# A helical minibinder on the surface of a YceI-like protein

The surface covered by this binder belongs to a lipid/polyisoprenoid-binding YceI-like domain-containing protein from Actinomycetes. It combines a helical stretch bearing methionine, histidine and charged side chains, a small alanine-rich patch, and a leucine in a loop next to a strand. The binder is a 71-residue miniprotein that meets this surface with two helices.

Target sequence: MTTHADRIPAYQTGTWTIDPVHSDVSFVVRHLGVTRVRGTFDHVEGTIVTHEDPLQSEVTAVIRTTSVNTRNDMRDDHVRTADFLDVETYPEMTFKSTGIRVKDDVYLIDGDLTLRGVTRPVTLETEVGGFGPGMQEGHTVVGFSATTEINRSDFGVTGGAAGAAVSDKIKITLDIEAGRS

Starting binder: HKSILKVIIVNSAIKIIEKPIKKIEKKMIKLLKKRKENGPNKEEDEKYDKAYEQLLFLLSIIKKLKELLKQ

The two are predicted to dock like this:
Amino acid sequence: MTTHADRIPAYQTGTWTIDPVHSDVSFVVRHLGVTRVRGTFDHVEGTIVTHEDPLQSEVTAVIRTTSVNTRNDMRDDHVRTADFLDVETYPEMTFKSTGIRVKDDVYLIDGDLTLRGVTRPVTLETEVGGFGPGMQEGHTVVGFSATTEINRSDFGVTGGAAGAAVSDKIKITLDIEAGRS
Amino acid sequence: HKSILKVIIVNSAIKIIEKPIKKIEKKMIKLLKKRKENGPNKEEDEKYDKAYEQLLFLLSIIKKLKELLKQ
């Protein structure tokens, strides 16, 4: 695996800060089995540490759960209650990587997701977009996209009286930009 | 004195609203159980959607009342 840095154009080691303005965390659930309800978390921050061996790299991320956005103010308020995220008790959702694997040019970032106070292992299926110059002189950025699936019941996210109308499976998509000066 | 009356009024309003919330939640659970057992039904699904809209409206009022206590 010493050649994996060669597979990532312009790969650089360093410590990269996730840019909340240019990063997106989105999710999809099914409603009544027939429609998709889409949402985002509008605030994500974190750190990526890249090493000479990319498989030794590290990722941490923090999402403010109050930033949930399904494009419906009243639904968002419901999602913030104890029926779902309970943001007053659990203001943050966190991810901390535990290892990185590669499979068919896809990076699998294993890590611990803490959601609503419950920690479970998840795997991010990740594609590296690349390294390049940022907007400011001397600034470099890295981009990557990832997907994962969770079951909200594994985290105690029951949905209350609406729970049976919302799928247990949640598809999560991340489009992350991080920078280094 | 004035803030004590405000707290009493706001908490009383929240308590009054919680009762219909529980009733709506019971209706939603029953409708979803019927749907699981009998399959989709357009009339029953419309009843569920209306019940959920009523729940969201009442929860928004609870949120606004709680915000008054923080002022």
């Amino acid at each position: 695996m010493t050649t994996h840095a060669d597979r990532i154009p312009a790969y650089q080691t360093g410590t990269w800060t996730i840019d909340p303005v240019h990063s997106d965390v989105s999710f999809v659930v099914r409603h009544l089995g027939v429609t998709r309800v889409r949402g985002t978390f509008d605030h994500v921050e974190g750190t990526i540490v890249t090493h000479e061996d990319p498989l030794q790299s590290e990722v941490t991320a923090v999402i403010r759960t109050t930033s949930v956005n399904t494009r419906n103010d009243m639904r968002d308020d419901h999602v913030r209650t104890a029926d779902f995220l309970d943001v007053e008790t659990y203001p943050e959702m966190t991810f901390k990587s535990t290892g990185i694997r590669v499979k068919d040019d896809v990076y699998l970032i294993d890590g611990d997701l803490t959601l609503r106070g419950v920690t479970r292992p998840v795997t991010l299926e990740t594609e590296v977009g690349g390294f390049g110059p940022g907007m400011q002189e001397g600034h470099t950025v890295v981009g990557f996209s990832a997907t994962t699936e969770i079951n909200r019941s594994d985290f105690g996210v029951t949905g209350g009286a609406a729970g049976a109308a919302v799928s247990d499976k949640i598809k999560i998509t991340l489009d992350i930009e991080a920078g280094r000066s | 004195h004035k803030s004590i009356l405000k707290v009493i009024i706001v908490n009383s309003a929240i308590k009054i609203i919680e009762k219909p919330i529980k009733k709506i939640e019971k209706k939603m659970i029953k409708l979803l159980k019927k749907r699981k057992e009998n399959g989709p039904n357009k009339e029953e699904d419309e009843k569920y959607d209306k019940a959920y809209e009523q729940l969201l409206f009442l929860l928004s009022i609870i949120k606004k009342l709680k915000e008054l206590l923080k002022q």

Nothing here is measured in a laboratory: the structures and the effect of every mutation are computed predictions.

In the starting model, the binder's first helix lies against target Ala161, Ala162, Ala164 and Ala165 and reaches target Leu32. Its second helix runs along target Met74, Arg75, Asp77 and His78. The binder also has a leucine at position 32, and the two are distinguished throughout. Each step mutates the incumbent, the best design up to that point, and is compared with it.

## Step 1: Arg35→Val and Leu56→Tyr

With Arg35→Val in the first helix and Leu56→Tyr in the second, predicted affinity decreases sharply. In the incumbent, binder Arg35 rests on target Leu32 and hydrogen bonds to its backbone, while binder Leu56 nestles against target Met74, Arg75 and His78.

The double mutant cannot be placed reliably on the target, so there are no new contacts to read. Valine has no side-chain hydrogen-bond donor, and tyrosine is much bulkier than leucine. Either could be responsible, and both are dropped.

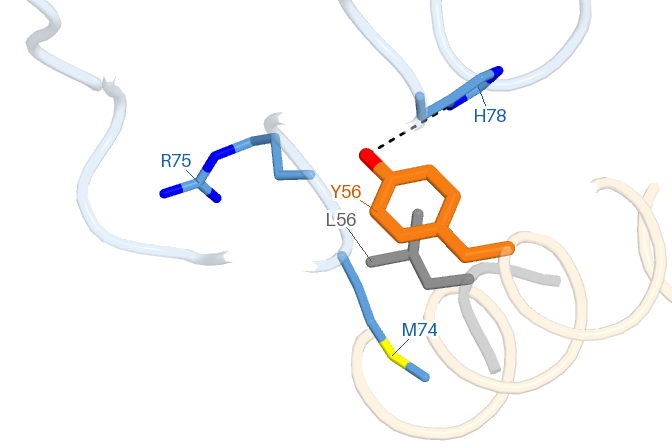
Leu56→Tyr near target Met74, Arg75 and His78, with the old side chain in gray, the new one in orange and target residues in blue. In every panel, a dashed line is a polar contact in that particular model; the text goes by what most predictions agree on, which may be fewer bonds.

## Step 2: Leu56→Met

Leu56→Met, made alone, comes out far behind in the prediction. Leucine's contacts with target Met74, Arg75 and His78 give way to a model with no dependable binding arrangement. Methionine is also hydrophobic and of similar volume, but it is unbranched and more flexible. The site therefore seems to call for leucine's particular shape, and leucine stays.

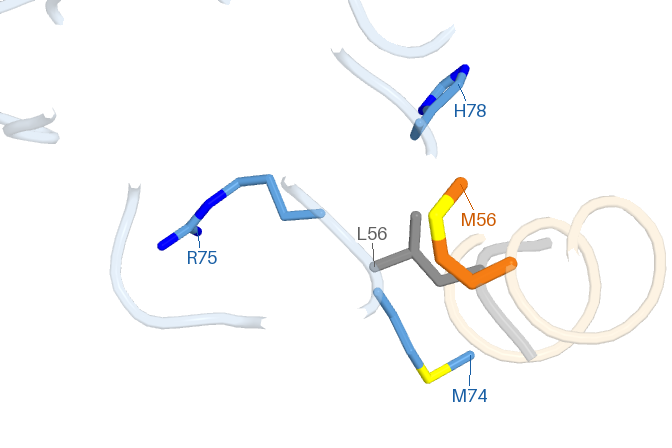
Leu56→Met beside target Met74, Arg75 and His78.

## Step 3: Leu55→Arg

Leu55→Arg, in the second helix, leaves predicted affinity about the same. The leucine only grazes target His78, whereas the longer, positively charged arginine forms a salt bridge with target Asp83.

Other contacts shift too. Binder Tyr52 and Glu53 now touch target Met74, and binder Glu25 no longer lies near the like charge of target Asp83. Binder Lys63 gains a salt bridge with target Glu88 but stops packing against target Asp77, and binder Leu59 leaves target His78. The gains and losses may simply cancel. The incumbent is unchanged.

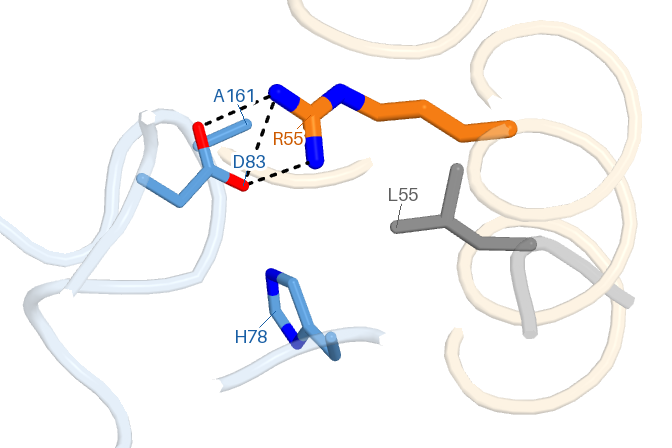
Leu55→Arg with target His78, Asp83 and Ala161.

## Step 4: Lys27→Arg and Ile29→Val

The pair Lys27→Arg and Ile29→Val, both in the first helix, is favored by the calculation. Binder position 27 makes no lasting contact with the target as either lysine or arginine. At position 29, valine lies against target Ala161 just as isoleucine does, with one carbon fewer.

These contacts do not explain the gain, and neither mutation is tested alone, so neither can take the credit. Both pass into the new incumbent.

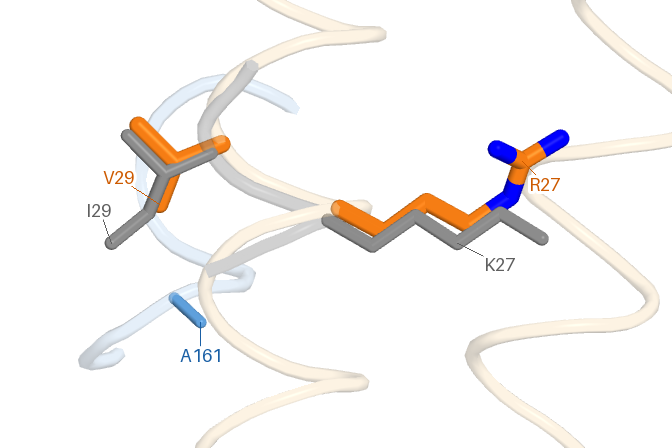
Ile29→Val and Lys27→Arg, shown with target Ala161.

## Step 5: Arg35→Lys

Arg35→Lys is predicted to boost binding. Like arginine, lysine lies against target Leu32 and donates a hydrogen bond to its backbone. The differences appear in the binder's second helix, where Tyr48 now touches target Leu32, Asp49 hydrogen bonds to target His31, and Tyr52 reaches target Ala162.

One reading is that lysine's smaller tip preserves the hydrogen bond while letting the neighboring helix settle closer. Lys35 is carried forward.

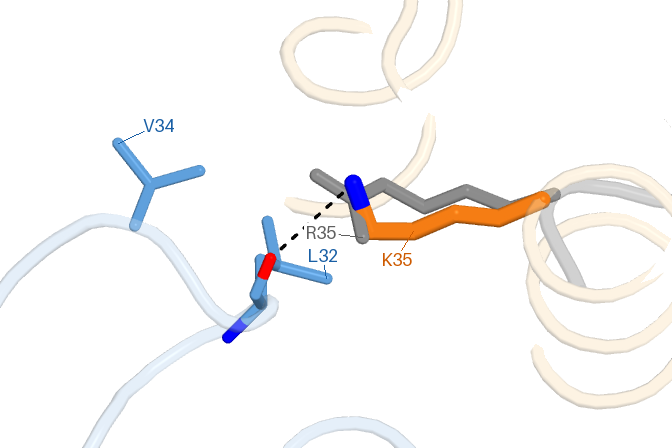
Arg35→Lys next to target Leu32 and Val34.

## Step 6: Asp45→Asn

After Asp45→Asn, in the second helix, predicted affinity is much lower. Both side chains touch target Leu32, and the only contact lost is elsewhere, between binder Tyr52 and target Ala162.

So small a change in contacts hardly accounts for the size of the drop. Asparagine has nearly the shape of aspartate but no charge, which suggests that the carboxylate matters, perhaps by stabilizing this part of a lysine-rich binder. Asp45 is retained.

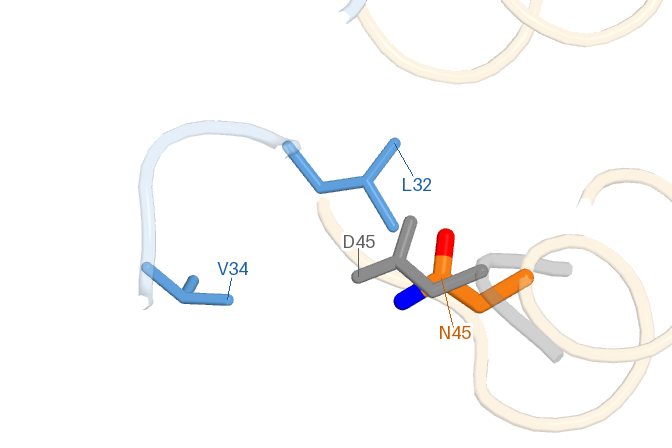
Asp45→Asn near target Leu32 and Val34.

## Step 7: Lys63→Val

The calculation strongly disfavors Lys63→Val, farther along the second helix. Lysine both packs against target Asp77 and forms a salt bridge with it. Valine keeps the touch but cannot pair with the charge.

The other end of the interface loosens as well. Binder Lys35 loses its hydrogen bond to the backbone of target Leu32, and binder Asp45 and Tyr48 come away from that leucine. The salt bridge may thus help hold the whole binder in register, although valine's poor fit to helices could also contribute. Lys63 remains.

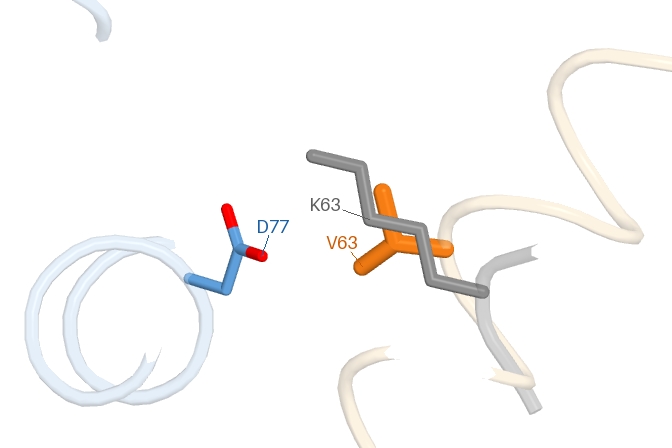
Lys63→Val opposite target Asp77.

## Step 8: Leu32→Tyr

The binder mutation Leu32→Tyr, in the first helix, is predicted to diminish binding greatly. The original leucine covers target Ala164 and Ala165. Tyrosine keeps both contacts, reaches target Leu32 and adds a hydrogen bond to the backbone of target Ala164.

The added contacts give no account of the loss. Possibly the large ring and its hydroxyl are awkward to accommodate against small, nonpolar alanines. A richer set of contacts need not mean a better predicted fit, and the binder keeps its leucine.

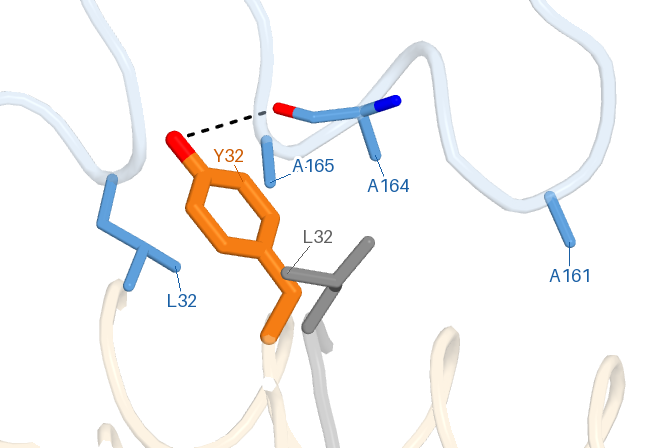
Binder Leu32→Tyr among target Leu32, Ala161, Ala164 and Ala165.

## Step 9: Asp49→Glu

With Asp49→Glu, in the second helix, the prediction is essentially unchanged. Glutamate preserves aspartate's hydrogen bond to target His31, and the longer side chain also touches target Leu32. Meanwhile binder Tyr52 loses contact with target Ala162, which shows that this loss need not be costly in itself.

The position appears to accept a carboxylate at either length. With no advantage to the mutation, the incumbent keeps Asp49.

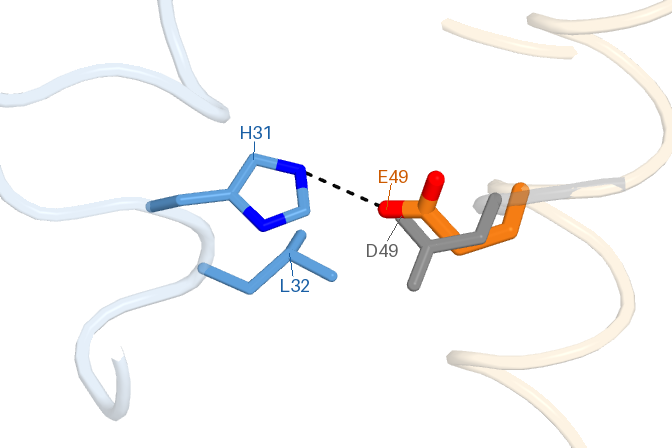
Asp49→Glu beside target His31 and Leu32.

## Step 10: Leu55→Phe

Predicted affinity increases with Leu55→Phe. Where leucine only brushes target His78, phenylalanine makes firm contact with it, joining binder Tyr52, Leu56 and Leu59 around that residue.

A broad, nonpolar ring is a good partner for the flat side chain of histidine, and it probably fills space that leucine leaves open. Arginine at this position finds a charged partner for no net gain, while phenylalanine seems to profit from packing. Phe55 enters the incumbent.

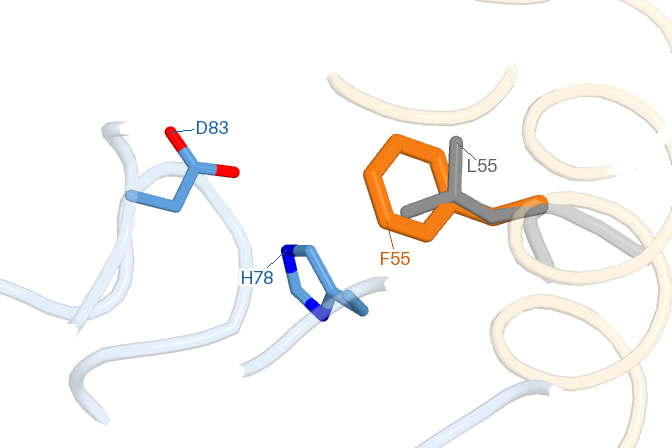
Leu55→Phe with target His78 and Asp83.

## Step 11: Met28→Ser

Met28→Ser, in the first helix, falls far behind the incumbent in the prediction. Methionine stretches across target Ala161 and Ala162, but the short, polar serine keeps no consistent contact with the target. Binder Tyr52 also parts from target Ala162.

Alanines offer only methyl groups, so the binder presumably has to supply the nonpolar reach needed to close this part of the interface. Met28 stays.

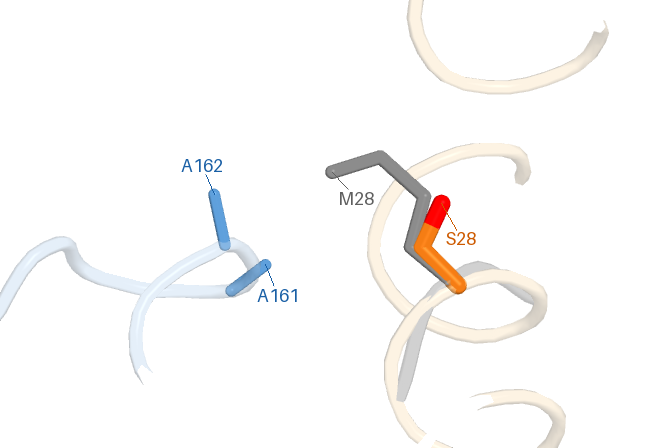
Met28→Ser facing target Ala161 and Ala162.

## Step 12: Met28→Phe

For Met28→Phe, predicted affinity is lower, though the drop is smaller than with serine. Phenylalanine covers target Ala161 and Ala162 as methionine does, but binder Val29 loses its contact with the former and binder Tyr52 with the latter.

The rigid ring may hold its neighbors off the surface, whereas methionine can bend to fit among them. Taken with the serine result, this points to a need for both reach and pliability. The mutation is not kept.

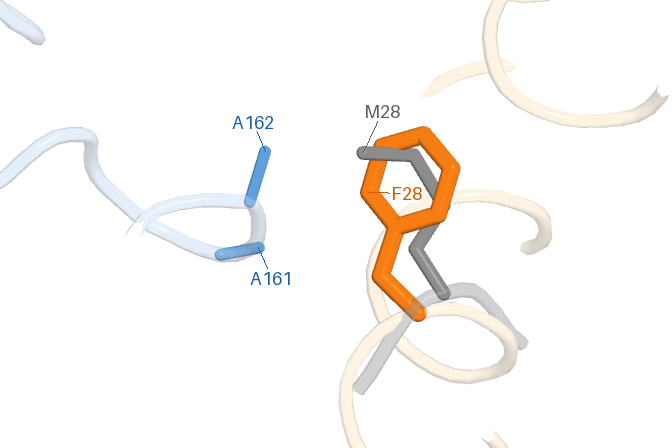
Met28→Phe against target Ala161 and Ala162.

## Step 13: Met28→Glu and Leu56→Phe

Together, Met28→Glu and Leu56→Phe are heavily disfavored by the calculation. The incumbent has Met28 on target Ala161 and Ala162, and Leu56 on target Met74, Arg75 and His78. The mutant settles into no trustworthy position.

Glutamate would bring a charge to a nonpolar patch, and phenylalanine would add bulk where even methionine is poorly tolerated. Both explanations are plausible, but this step cannot separate them. Neither mutation is carried forward.

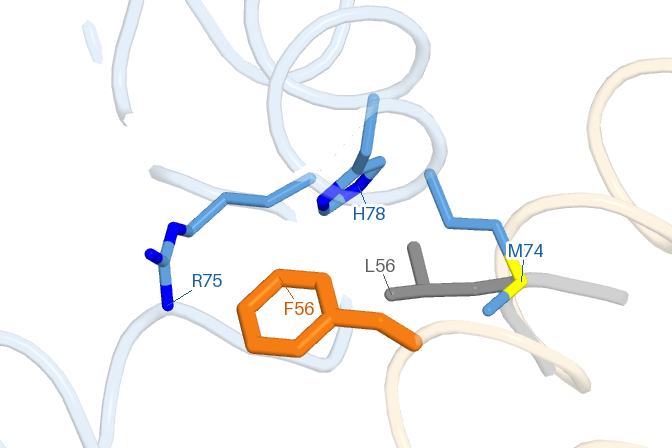
Leu56→Phe near target Met74, Arg75 and His78.

## Step 14: Asp49→Gln

Asp49→Gln comes out behind in the prediction. Aspartate's hydrogen bond to target His31 disappears, and glutamine makes only glancing contact with that residue.

Glutamate has about the same length as glutamine and keeps the bond, so length is unlikely to be the cause. The negative charge is the likelier requirement, since a carboxylate accepts a hydrogen bond from histidine more strongly than a neutral amide does. Asp49 is retained.

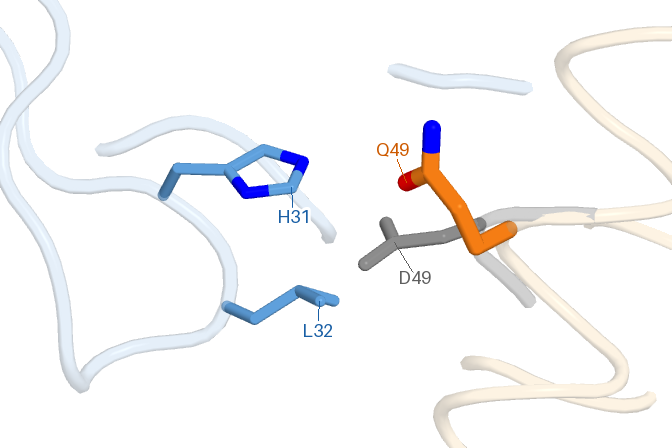
Asp49→Gln next to target His31 and Leu32.

## Step 15: Phe55→His

Phe55→His brings a large decrease in predicted affinity. Phenylalanine rests on target His78, but the histidine variant yields no reliable model of the complex, so its contacts are unknown.

An aromatic ring alone is evidently not enough. Histidine is more polar than phenylalanine or leucine, and it lacks the reach and steady positive charge that let arginine pair with target Asp83. It may therefore offer neither kind of interaction. Phe55 stays.

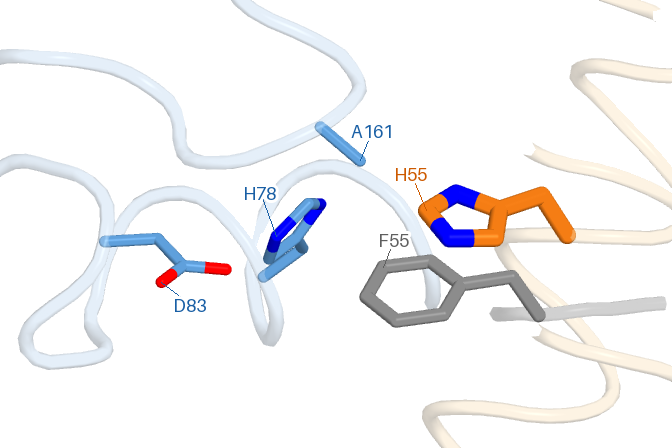
Phe55→His with target His78, Asp83 and Ala161.

## The resulting design

The best design is the incumbent established in step 10, which carries Lys27→Arg, Ile29→Val, Arg35→Lys and Leu55→Phe. Its predicted affinity is much higher than that of the starting binder, and its interface is modelled with confidence.

Final binder: HKSILKVIIVNSAIKIIEKPIKKIEKRMVKLLKKKKENGPNKEEDEKYDKAYEQFLFLLSIIKKLKELLKQ

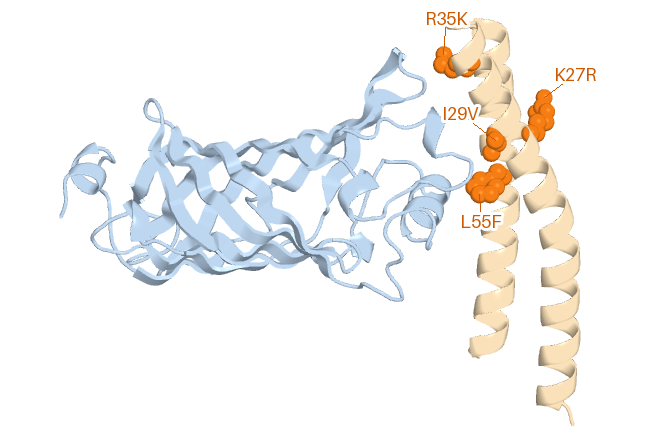
The whole final complex, with the target in pale blue, the binder in pale orange and the side chains that differ from the start as orange spheres.

## What this target wants from a binder

Around target His78, the predictions favor close, largely nonpolar packing: phenylalanine at binder position 55 and leucine at 56, alongside Leu59 and the hydrogen-bonding Tyr52, which are not themselves varied. Over the target's alanine patch, they favor flexible methionine at 28 and leucine at 32. Valine at 29 is favored as a pair with arginine at 27, with their separate contributions unknown.

Charged binder residues flank this core. The calculation prefers lysine at 35 for the backbone of target Leu32, aspartate at 45 beside that same leucine, aspartate or glutamate at 49 for target His31, and lysine at 63 for target Asp77.

The predictions argue against neutralizing the charges at 45, 49 or 63, against serine at 28, and against large rings at 28 or 32. They also disfavor seemingly mild swaps to histidine at 55 or methionine at 56. On this surface, the modelled binding appears to depend more on the shape and charge of each side chain than on how many contacts it makes.